# Building a three-helix minibinder against a mussel C-type lectin domain

## The target and the surface it offers

The target is a C-type lectin domain-containing protein from Mytilus, the marine mussel. C-type lectin domains are best known for recognizing sugars, often with the help of calcium.

Target sequence: MAKQLFTCLLYVSILVSVYSDCPLGFMRFQESCYAILPVKVSWAEALRLCQAFQAKLAWIDSAIEDKFIEGMLNRYHDSIATAEVWMGGTDMLIEGIWVWADTLKPFTYTNWFPGEPNNEHGQHCLGLFRDKGFKWDDNRCELKMAPLCKAT

The site combines a greasy patch with a charged rim. On the target, L49, A52 and F53 lie on a helix that also carries E45 and R48. Beside it are strand residues I36 and L37, then a loop running through P38, V39, K40 and V41. L24 sits in another loop at one end of the site, and S79 and A81 lie along an edge.

The binder is a 76-residue minibinder with three helices.

Starting design: KKKKKKKELKKKMKELIKRLKKLAEENPSAKPYYKAIEFLMNIIDDNDDLDEDDLKKMVEWMDSFLDDLIEQLKKK

Co-folded model of the target and the binder:
């Protein structure tokens, strides 16, 4: 009795702790926290900036997550001054093979705008089209865009 | 006129960073946020394409961020 009750209380405490707080300035969705930063940075700068905020340039694993991100970015639309939002996807290592920079795992879920990625030379970084429903685009990594950061 | 307004906005950002630095010296939990904002400012200093509206959004964001941090530190 007491041993089982203690074990149950420990699991509840762990779960509450894991899901109770996002970093300052981040919005929670399920087990993850998200922030769009109102800045203009290159894709490489976006990677480092999210890391400085103890997060990562965001990745998208499912349609449900993608729909949440779309809704969030629409809510903060006035804070986005750039044509696209940087995400953590790249085909820089092997052209045509898109991976998430954090894990180097290939994309499984995608939501490319029709005709993308178009495999044009020099477009190796993933952005979300602000004015095309935040569908996915391959773009030049040197362009200055607002980053979406994700923390777990 | 526009260069004067941008100079004023950059001065406001420097003031906000100084306040954040002081908070980080007094509160260890604020130090990662100071380091992140310091890193961002180094990126901005290298970006000559920022216009007045870009700088306004950044100042407003930094000001709101600092206010939220101060409130969080009061609650512990």

Helices 2 and 3, and the loop between them, face the target. The effect of each replacement is inferred from how a structure prediction model scores the interface, so structures and outcomes alike are computed, not measured. Whether any of these designs really binds is unknown. Each design below is compared with the parent, meaning the best design so far, and its replacements are kept only if it becomes the new parent.

## Helix 2 over R48 and L49

The first design carries one replacement, F39L. In the starting design, the binder's F39 sits on helix 2 and rests against R48 and L49 of the target helix. The change swaps a large aromatic side chain for a smaller, still greasy one.

F39L is predicted to be helpful, and it becomes the parent. L39 keeps both contacts, and D68 on helix 3 now reaches the target's L24. Leucine probably supplies enough greasy surface here without the aromatic ring, though the contacts alone don't fully explain the gain.

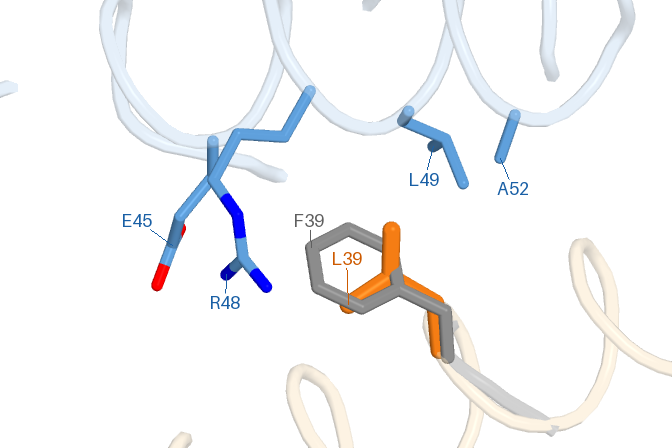
Close-up of F39L, with the old side chain gray, the new one orange, and target residues E45, R48, L49 and A52 blue. The close-ups each come from a single predicted structure, whose polar contacts are dashed; the text goes by what most predictions agree on, which may be fewer bonds.

## Around V39 and the S79 edge

The next design combines L40I with K57E. L40, on helix 2, packs against the target's V39 and L49. K57, on helix 3, lies against S79 and its side chain hydrogen-bonds to the backbone there.

The pair is predicted to be very harmful, so the parent stands. I40 keeps V39 and L49 and even adds F53, while E57 makes only faint contact with P38 and S79. Elsewhere, the binder's I37 loses F53 and W61 loses L37. That loss of greasy contact may be part of the problem, but the pair doesn't show which replacement causes it.

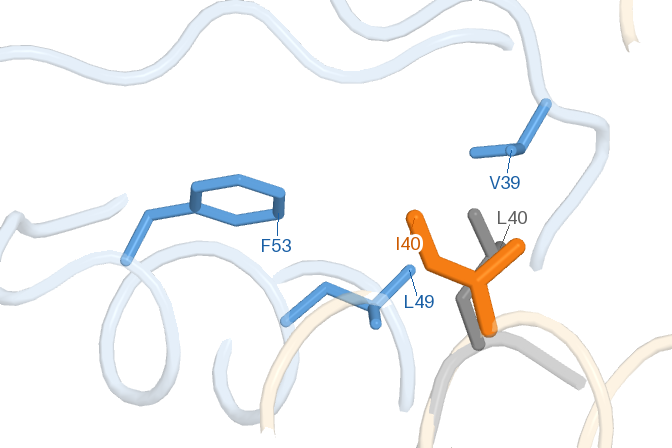
Close-up of L40I, with target residues V39, L49 and F53.

Now for helix 1, with K12E and K18D. Both lysines lack any steady contact with the target, and both replacements reverse the charge.

This design is predicted to be harmless, no better and no worse than the parent, which is kept. E12 and D18 don't touch the target either. The likely reason is simply that these positions are too far from it for their charge to matter much.

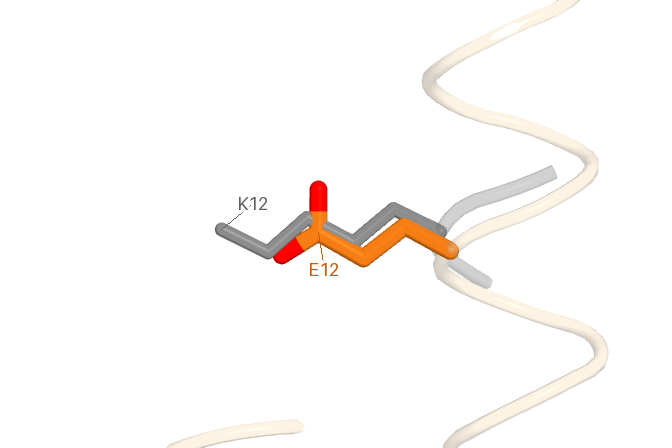
Close-up of K12E, where no target residue is close enough to be drawn.

## The loop and the start of helix 3

N47G and K57T come together. N47, in the loop after helix 2, only grazes the target's K40 and K144. K57 still has its packing and side-chain hydrogen bond at S79.

Again the prediction is harmless, and the parent doesn't change. G47 has no steady contact, and T57 gives up the S79 interactions and leans on P38 instead. The binder's L50 also loses K40, and W61 loses L37. The K57 hydrogen bond therefore looks dispensable, at least in this combination.

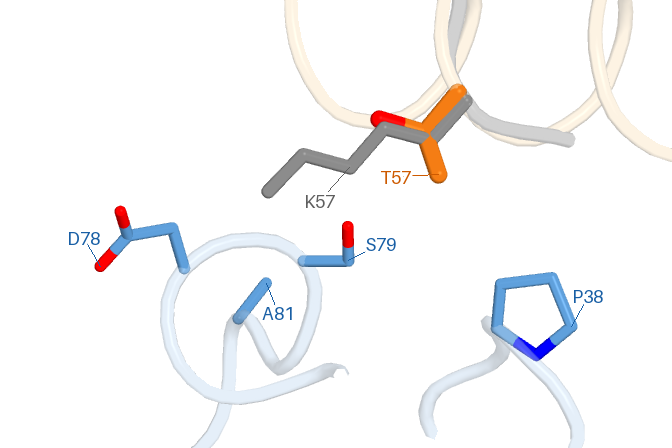
Close-up of K57T, with target residues P38, D78, S79 and A81.

Four replacements arrive at once in the next design: K4E, Y33E, N47D and M58V. K4 is on helix 1, away from the target. Y33, on helix 2, packs on the target's L24 and its side chain hydrogen-bonds to the backbone there. N47 grazes K40 and K144, and M58 on helix 3 packs on V39.

Together they are expected neither to help nor to hurt, and none is carried forward. E4 remains clear of the target. E33 makes only slight contact with L24 and Q54, D47 with K40, and V58 with P38 and V39, while L40 gains F53. With four changes at once, small effects could be cancelling out, so this design says little about any one of them.

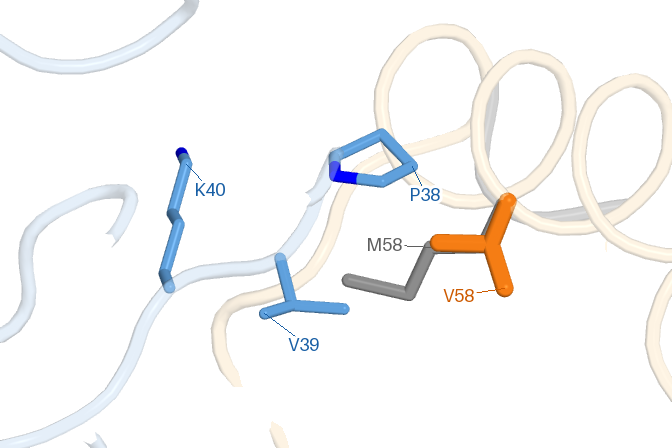
Close-up of M58V, with target residues P38, V39 and K40.

Y33E returns, this time with L50Y. The parent still has Y33 on L24, with its hydrogen bond, and L50 in the loop packing against the target's K40.

This pair is predicted to boost binding, and both replacements enter the parent. Y50 packs on V39 and K40, and its side chain hydrogen-bonds to the backbone of K40. The backbone of D49 also hydrogen-bonds to K40, L40 gains F53, and I44 gains V39. On the debit side, E33 only brushes L24, D54 no longer packs on K40, and M58 loses V39. Tyrosine can offer both a greasy ring and a polar group, which probably suits this mixed spot. Y50 is the likelier source of the gain, but the pair doesn't prove it.

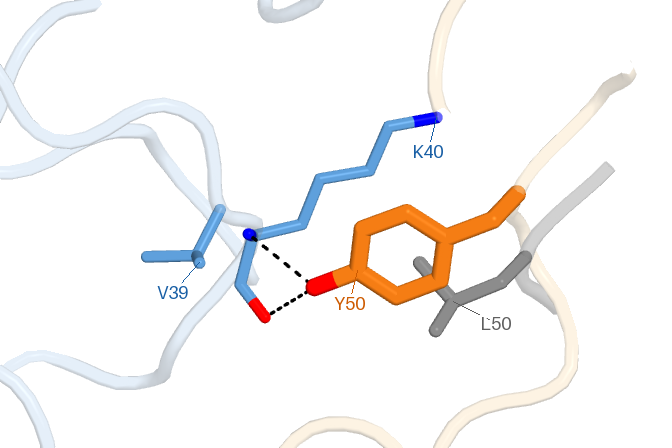
Close-up of L50Y, with target residues V39 and K40.

## Helix 2 against A52 and F53

A36M is a single replacement. A36 is a small residue on helix 2, tucked against the target's A52 and F53, and methionine is much longer.

It is predicted to be very harmful, and the parent keeps its alanine. M36 holds on to F53 but loses A52. The disturbance spreads: I37 loses F53, L39 loses R48 and W61 loses L37, with only a new contact from I43 to V41 in return. The likely reason is size, since this close-packed spot seems to have little room for a longer side chain.

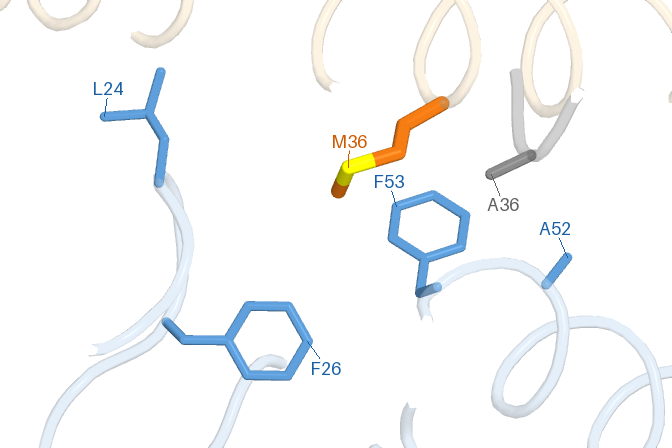
Close-up of A36M, with target residues L24, F26, A52 and F53.

A broader design makes four replacements: A36F, L39F, L40A and Y50R. In the parent, A36 touches A52 and F53, L39 touches R48 and L49, and L40 touches V39 and F53. Y50 packs on V39 and K40 and hydrogen-bonds to the backbone of K40.

The set is expected to hurt badly, and nothing is kept. The model settles on no trustworthy placement of this binder, so there are no new contacts to interpret. Bulk at position 36 is a reasonable suspect after A36M, but any of the other three could contribute.

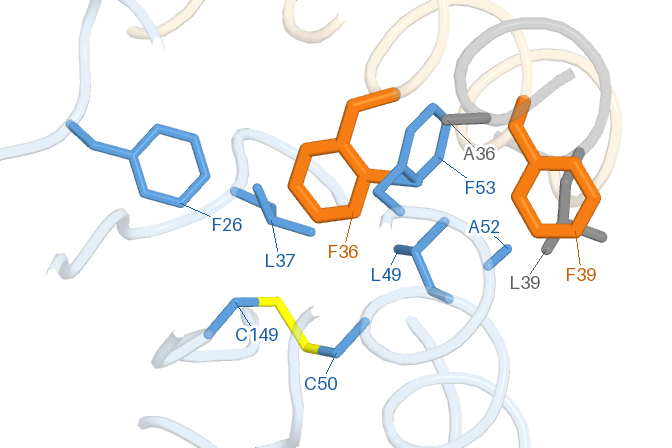
Close-up of A36F and L39F, with target residues F26, L37, L49, C50, A52, F53 and C149.

## The L24 end of the site

F65Y and D68L both change helix 3. F65 packs on the target's L24 and F53, and D68 also lies against L24.

This design is predicted to be helpful and becomes the parent. Y65 and L68 keep the contacts of the residues they replace, and Q72 now reaches L24 as well. A plausible reason is that leucine, unlike charged aspartate, is a natural neighbor for greasy L24. How much F65Y adds can't be separated out.

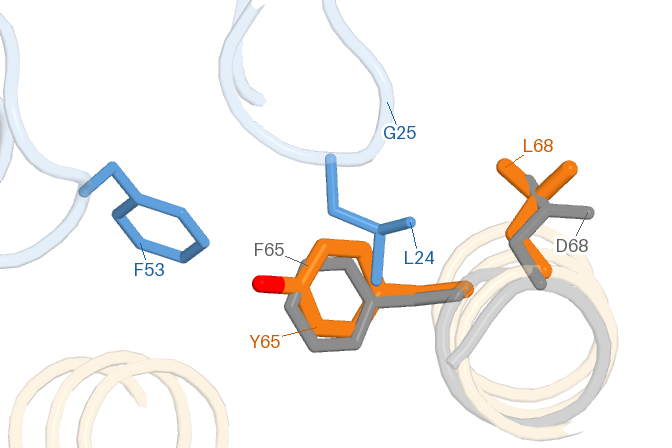
Close-up of F65Y and D68L, with target residues L24, G25 and F53.

## Both helices across the groove

The next design changes I43L, K57L, M58V and Q72R. I43, on helix 2, packs on the target's E45. The other three are on helix 3: K57 packs on S79 and its side chain hydrogen-bonds to the backbone of D78, M58 packs on P38, and Q72 packs on L24.

The set is predicted to boost binding, and all four replacements join the parent. L43 now reaches V41, E45 and L49. L57 stays against S79 without the hydrogen bond, while V58 and R72 keep only weak contact with P38 and L24. The broader greasy contact of L43 is the clearest candidate for the gain, though the four aren't tested apart.

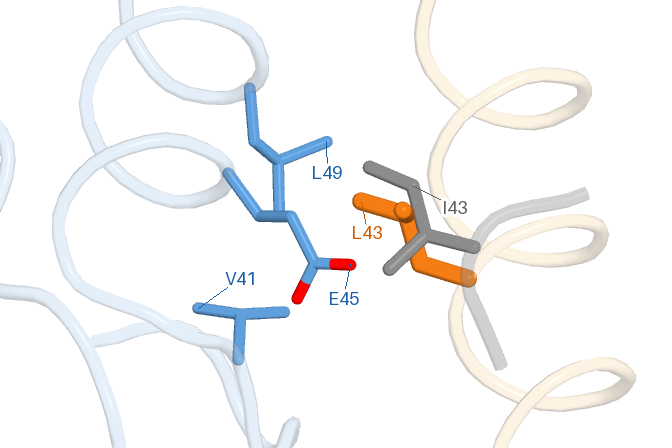
Close-up of I43L, with target residues V41, E45 and L49.

I37V and L40M test two greasy positions on helix 2. I37 packs on the target's F53, and L40 packs on V39 and F53.

The pair is predicted to be harmless, so the parent stays as it is. V37 keeps F53, and M40 keeps both old contacts and adds L49. Each replacement preserves greasy character, which probably explains why so little changes.

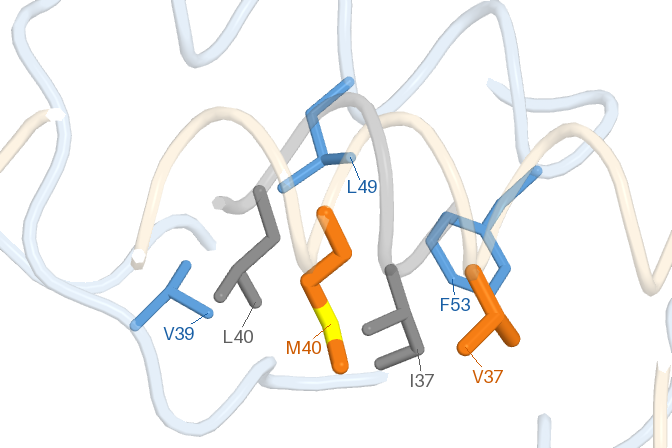
Close-up of L40M and I37V, with target residues V39, L49 and F53.

A36F is tried again, now with R72I. A36 still nestles against A52 and F53, and R72 only skims L24.

The design is expected to hurt severely, and the parent is retained. Once more the model finds no placement to trust, so the contacts can't explain the result. Phenylalanine's bulk at position 36 is the likelier cause, in line with A36M, but R72I isn't cleared.

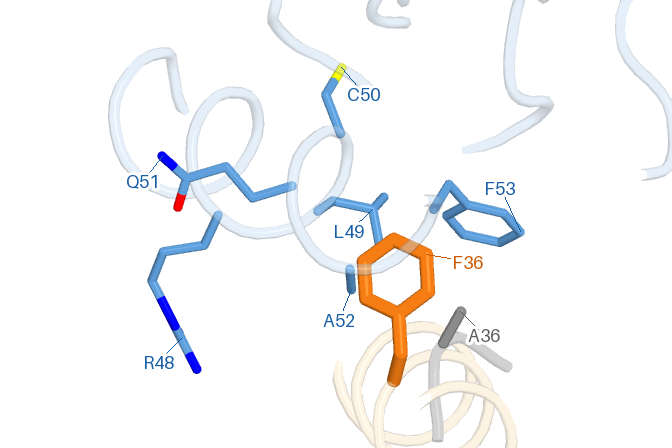
Close-up of A36F, with the variant laid onto the earlier design's pose and target residues R48, L49, C50, Q51, A52 and F53.

## K40, the strand and F53

D54E and W61F are both on helix 3. D54 forms a salt bridge with the target's K40, and W61 packs on L37, P38 and F53.

The prediction is harmless, and neither replacement is adopted. E54 keeps the salt bridge and also packs on K40 and A81. F61 keeps all three contacts of the tryptophan, although N47 loses a hydrogen bond to the backbone of K40. Charge is conserved at one position and an aromatic ring at the other, which fits the small effect.

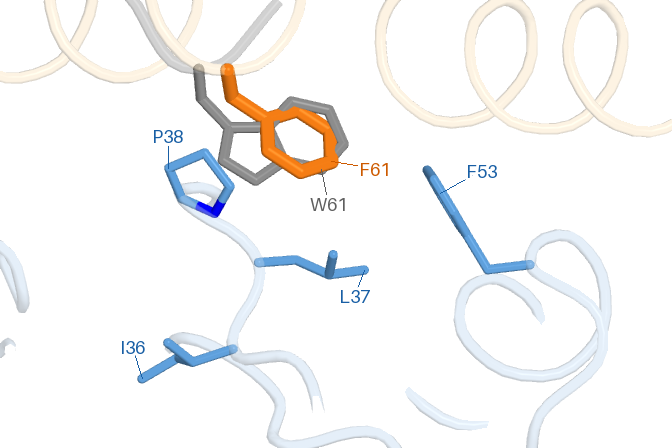
Close-up of W61F, with target residues I36, L37, P38 and F53.

D54E comes back with L40M. The parent has D54 bridged to K40, and L40 against V39 and F53.

This combination, too, is predicted to make no real difference, and the parent holds. E54 behaves as before, while M40 touches V39 and L49 rather than F53. Methionine seems able to shift between greasy neighbors at little cost.

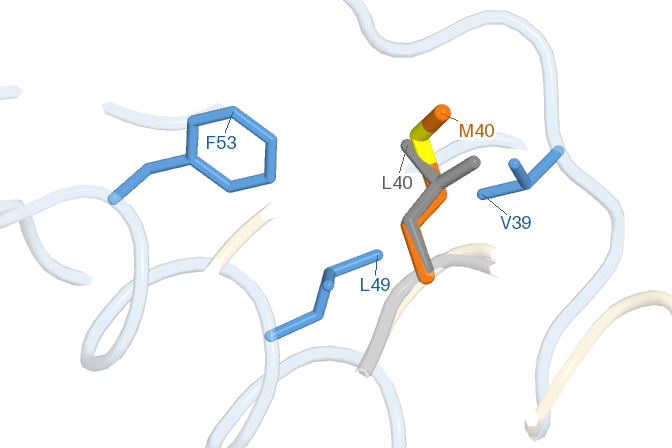
Close-up of L40M, with target residues V39, L49 and F53.

K14Q and I37V pair a helix 1 residue that has no steady target contact with the residue that packs on F53.

They are expected to be harmless, and the parent is unchanged. Q14 stays clear of the target and V37 stays on F53, so valine looks like a fair substitute for isoleucine here.

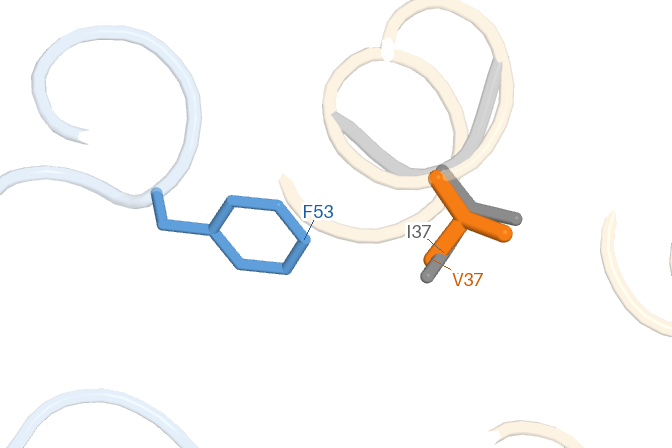
Close-up of I37V, with target residue F53.

W61Y and Y65E alter two aromatic residues on helix 3. W61 covers L37, P38 and F53, and Y65 packs on L24 and F53.

The pair is predicted to diminish binding sharply, and the parent keeps W61 and Y65. Y61 retains all three contacts, but E65 loses F53 and barely meets L24 and G25. Putting a charged side chain in a greasy spot is the likelier fault, although the two replacements aren't separated.

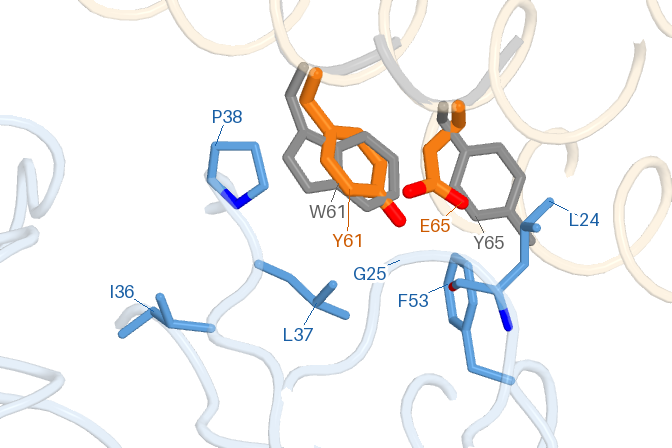
Close-up of W61Y and Y65E, with target residues L24, G25, I36, L37, P38 and F53.

## The complete interface

The best design overall is the parent that stands at this point. It carries F39L, Y33E, L50Y, F65Y, D68L, I43L, K57L, M58V and Q72R, and it is predicted to be far better than the starting design.

Final design: KKKKKKKELKKKMKELIKRLKKLAEENPSAKPEYKAIELLMNLIDDNDDYDEDDLKLVVEWMDSYLDLLIERLKKK

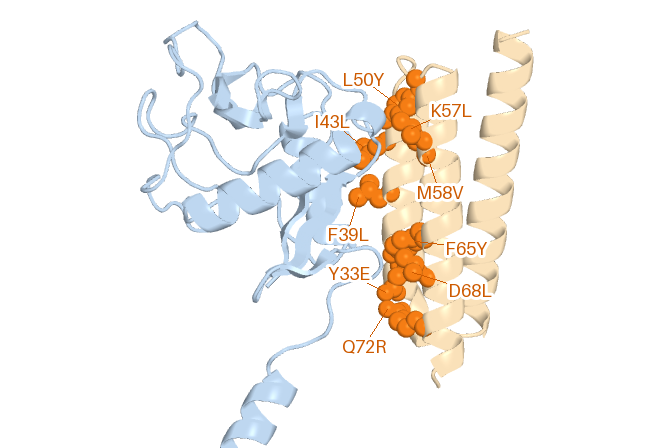
The whole final complex, with the target pale blue, the binder pale orange, and the side chains that differ from the start shown as orange spheres.

## What this target wants from a binder

The predictions favor a greasy core on helices 2 and 3, with polar contacts gathered around K40.

Position 36 should stay small. Methionine alone is predicted to be very harmful there, and both designs with phenylalanine fare just as badly. Next to it, position 37 accepts isoleucine or valine against F53. Position 39 favors leucine over phenylalanine in the one direct comparison. Position 40 takes leucine or methionine; isoleucine and alanine appear only in designs that do poorly, each alongside other changes. Leucine at 43 belongs to a successful set and reaches V41, E45 and L49.

At the K40 loop, the predictions favor tyrosine at 50 and an acidic residue at 54, where aspartate and glutamate both keep the salt bridge. On helix 3, position 61 suits a large aromatic, with tryptophan and phenylalanine about equal and tyrosine seen only in a losing pair. Position 65 wants an aromatic that can touch L24 and F53, and glutamate there is best avoided. Leucine at 68 is a sensible partner for L24.

Position 57 is more forgiving: lysine, threonine and leucine all appear in designs that hold up, but glutamate appears only in one that does poorly. Helix 1 has the most freedom, as its tested changes make no clear difference. The main things to avoid are bulk at 36 and charge in the greasy contacts around L24 and F53.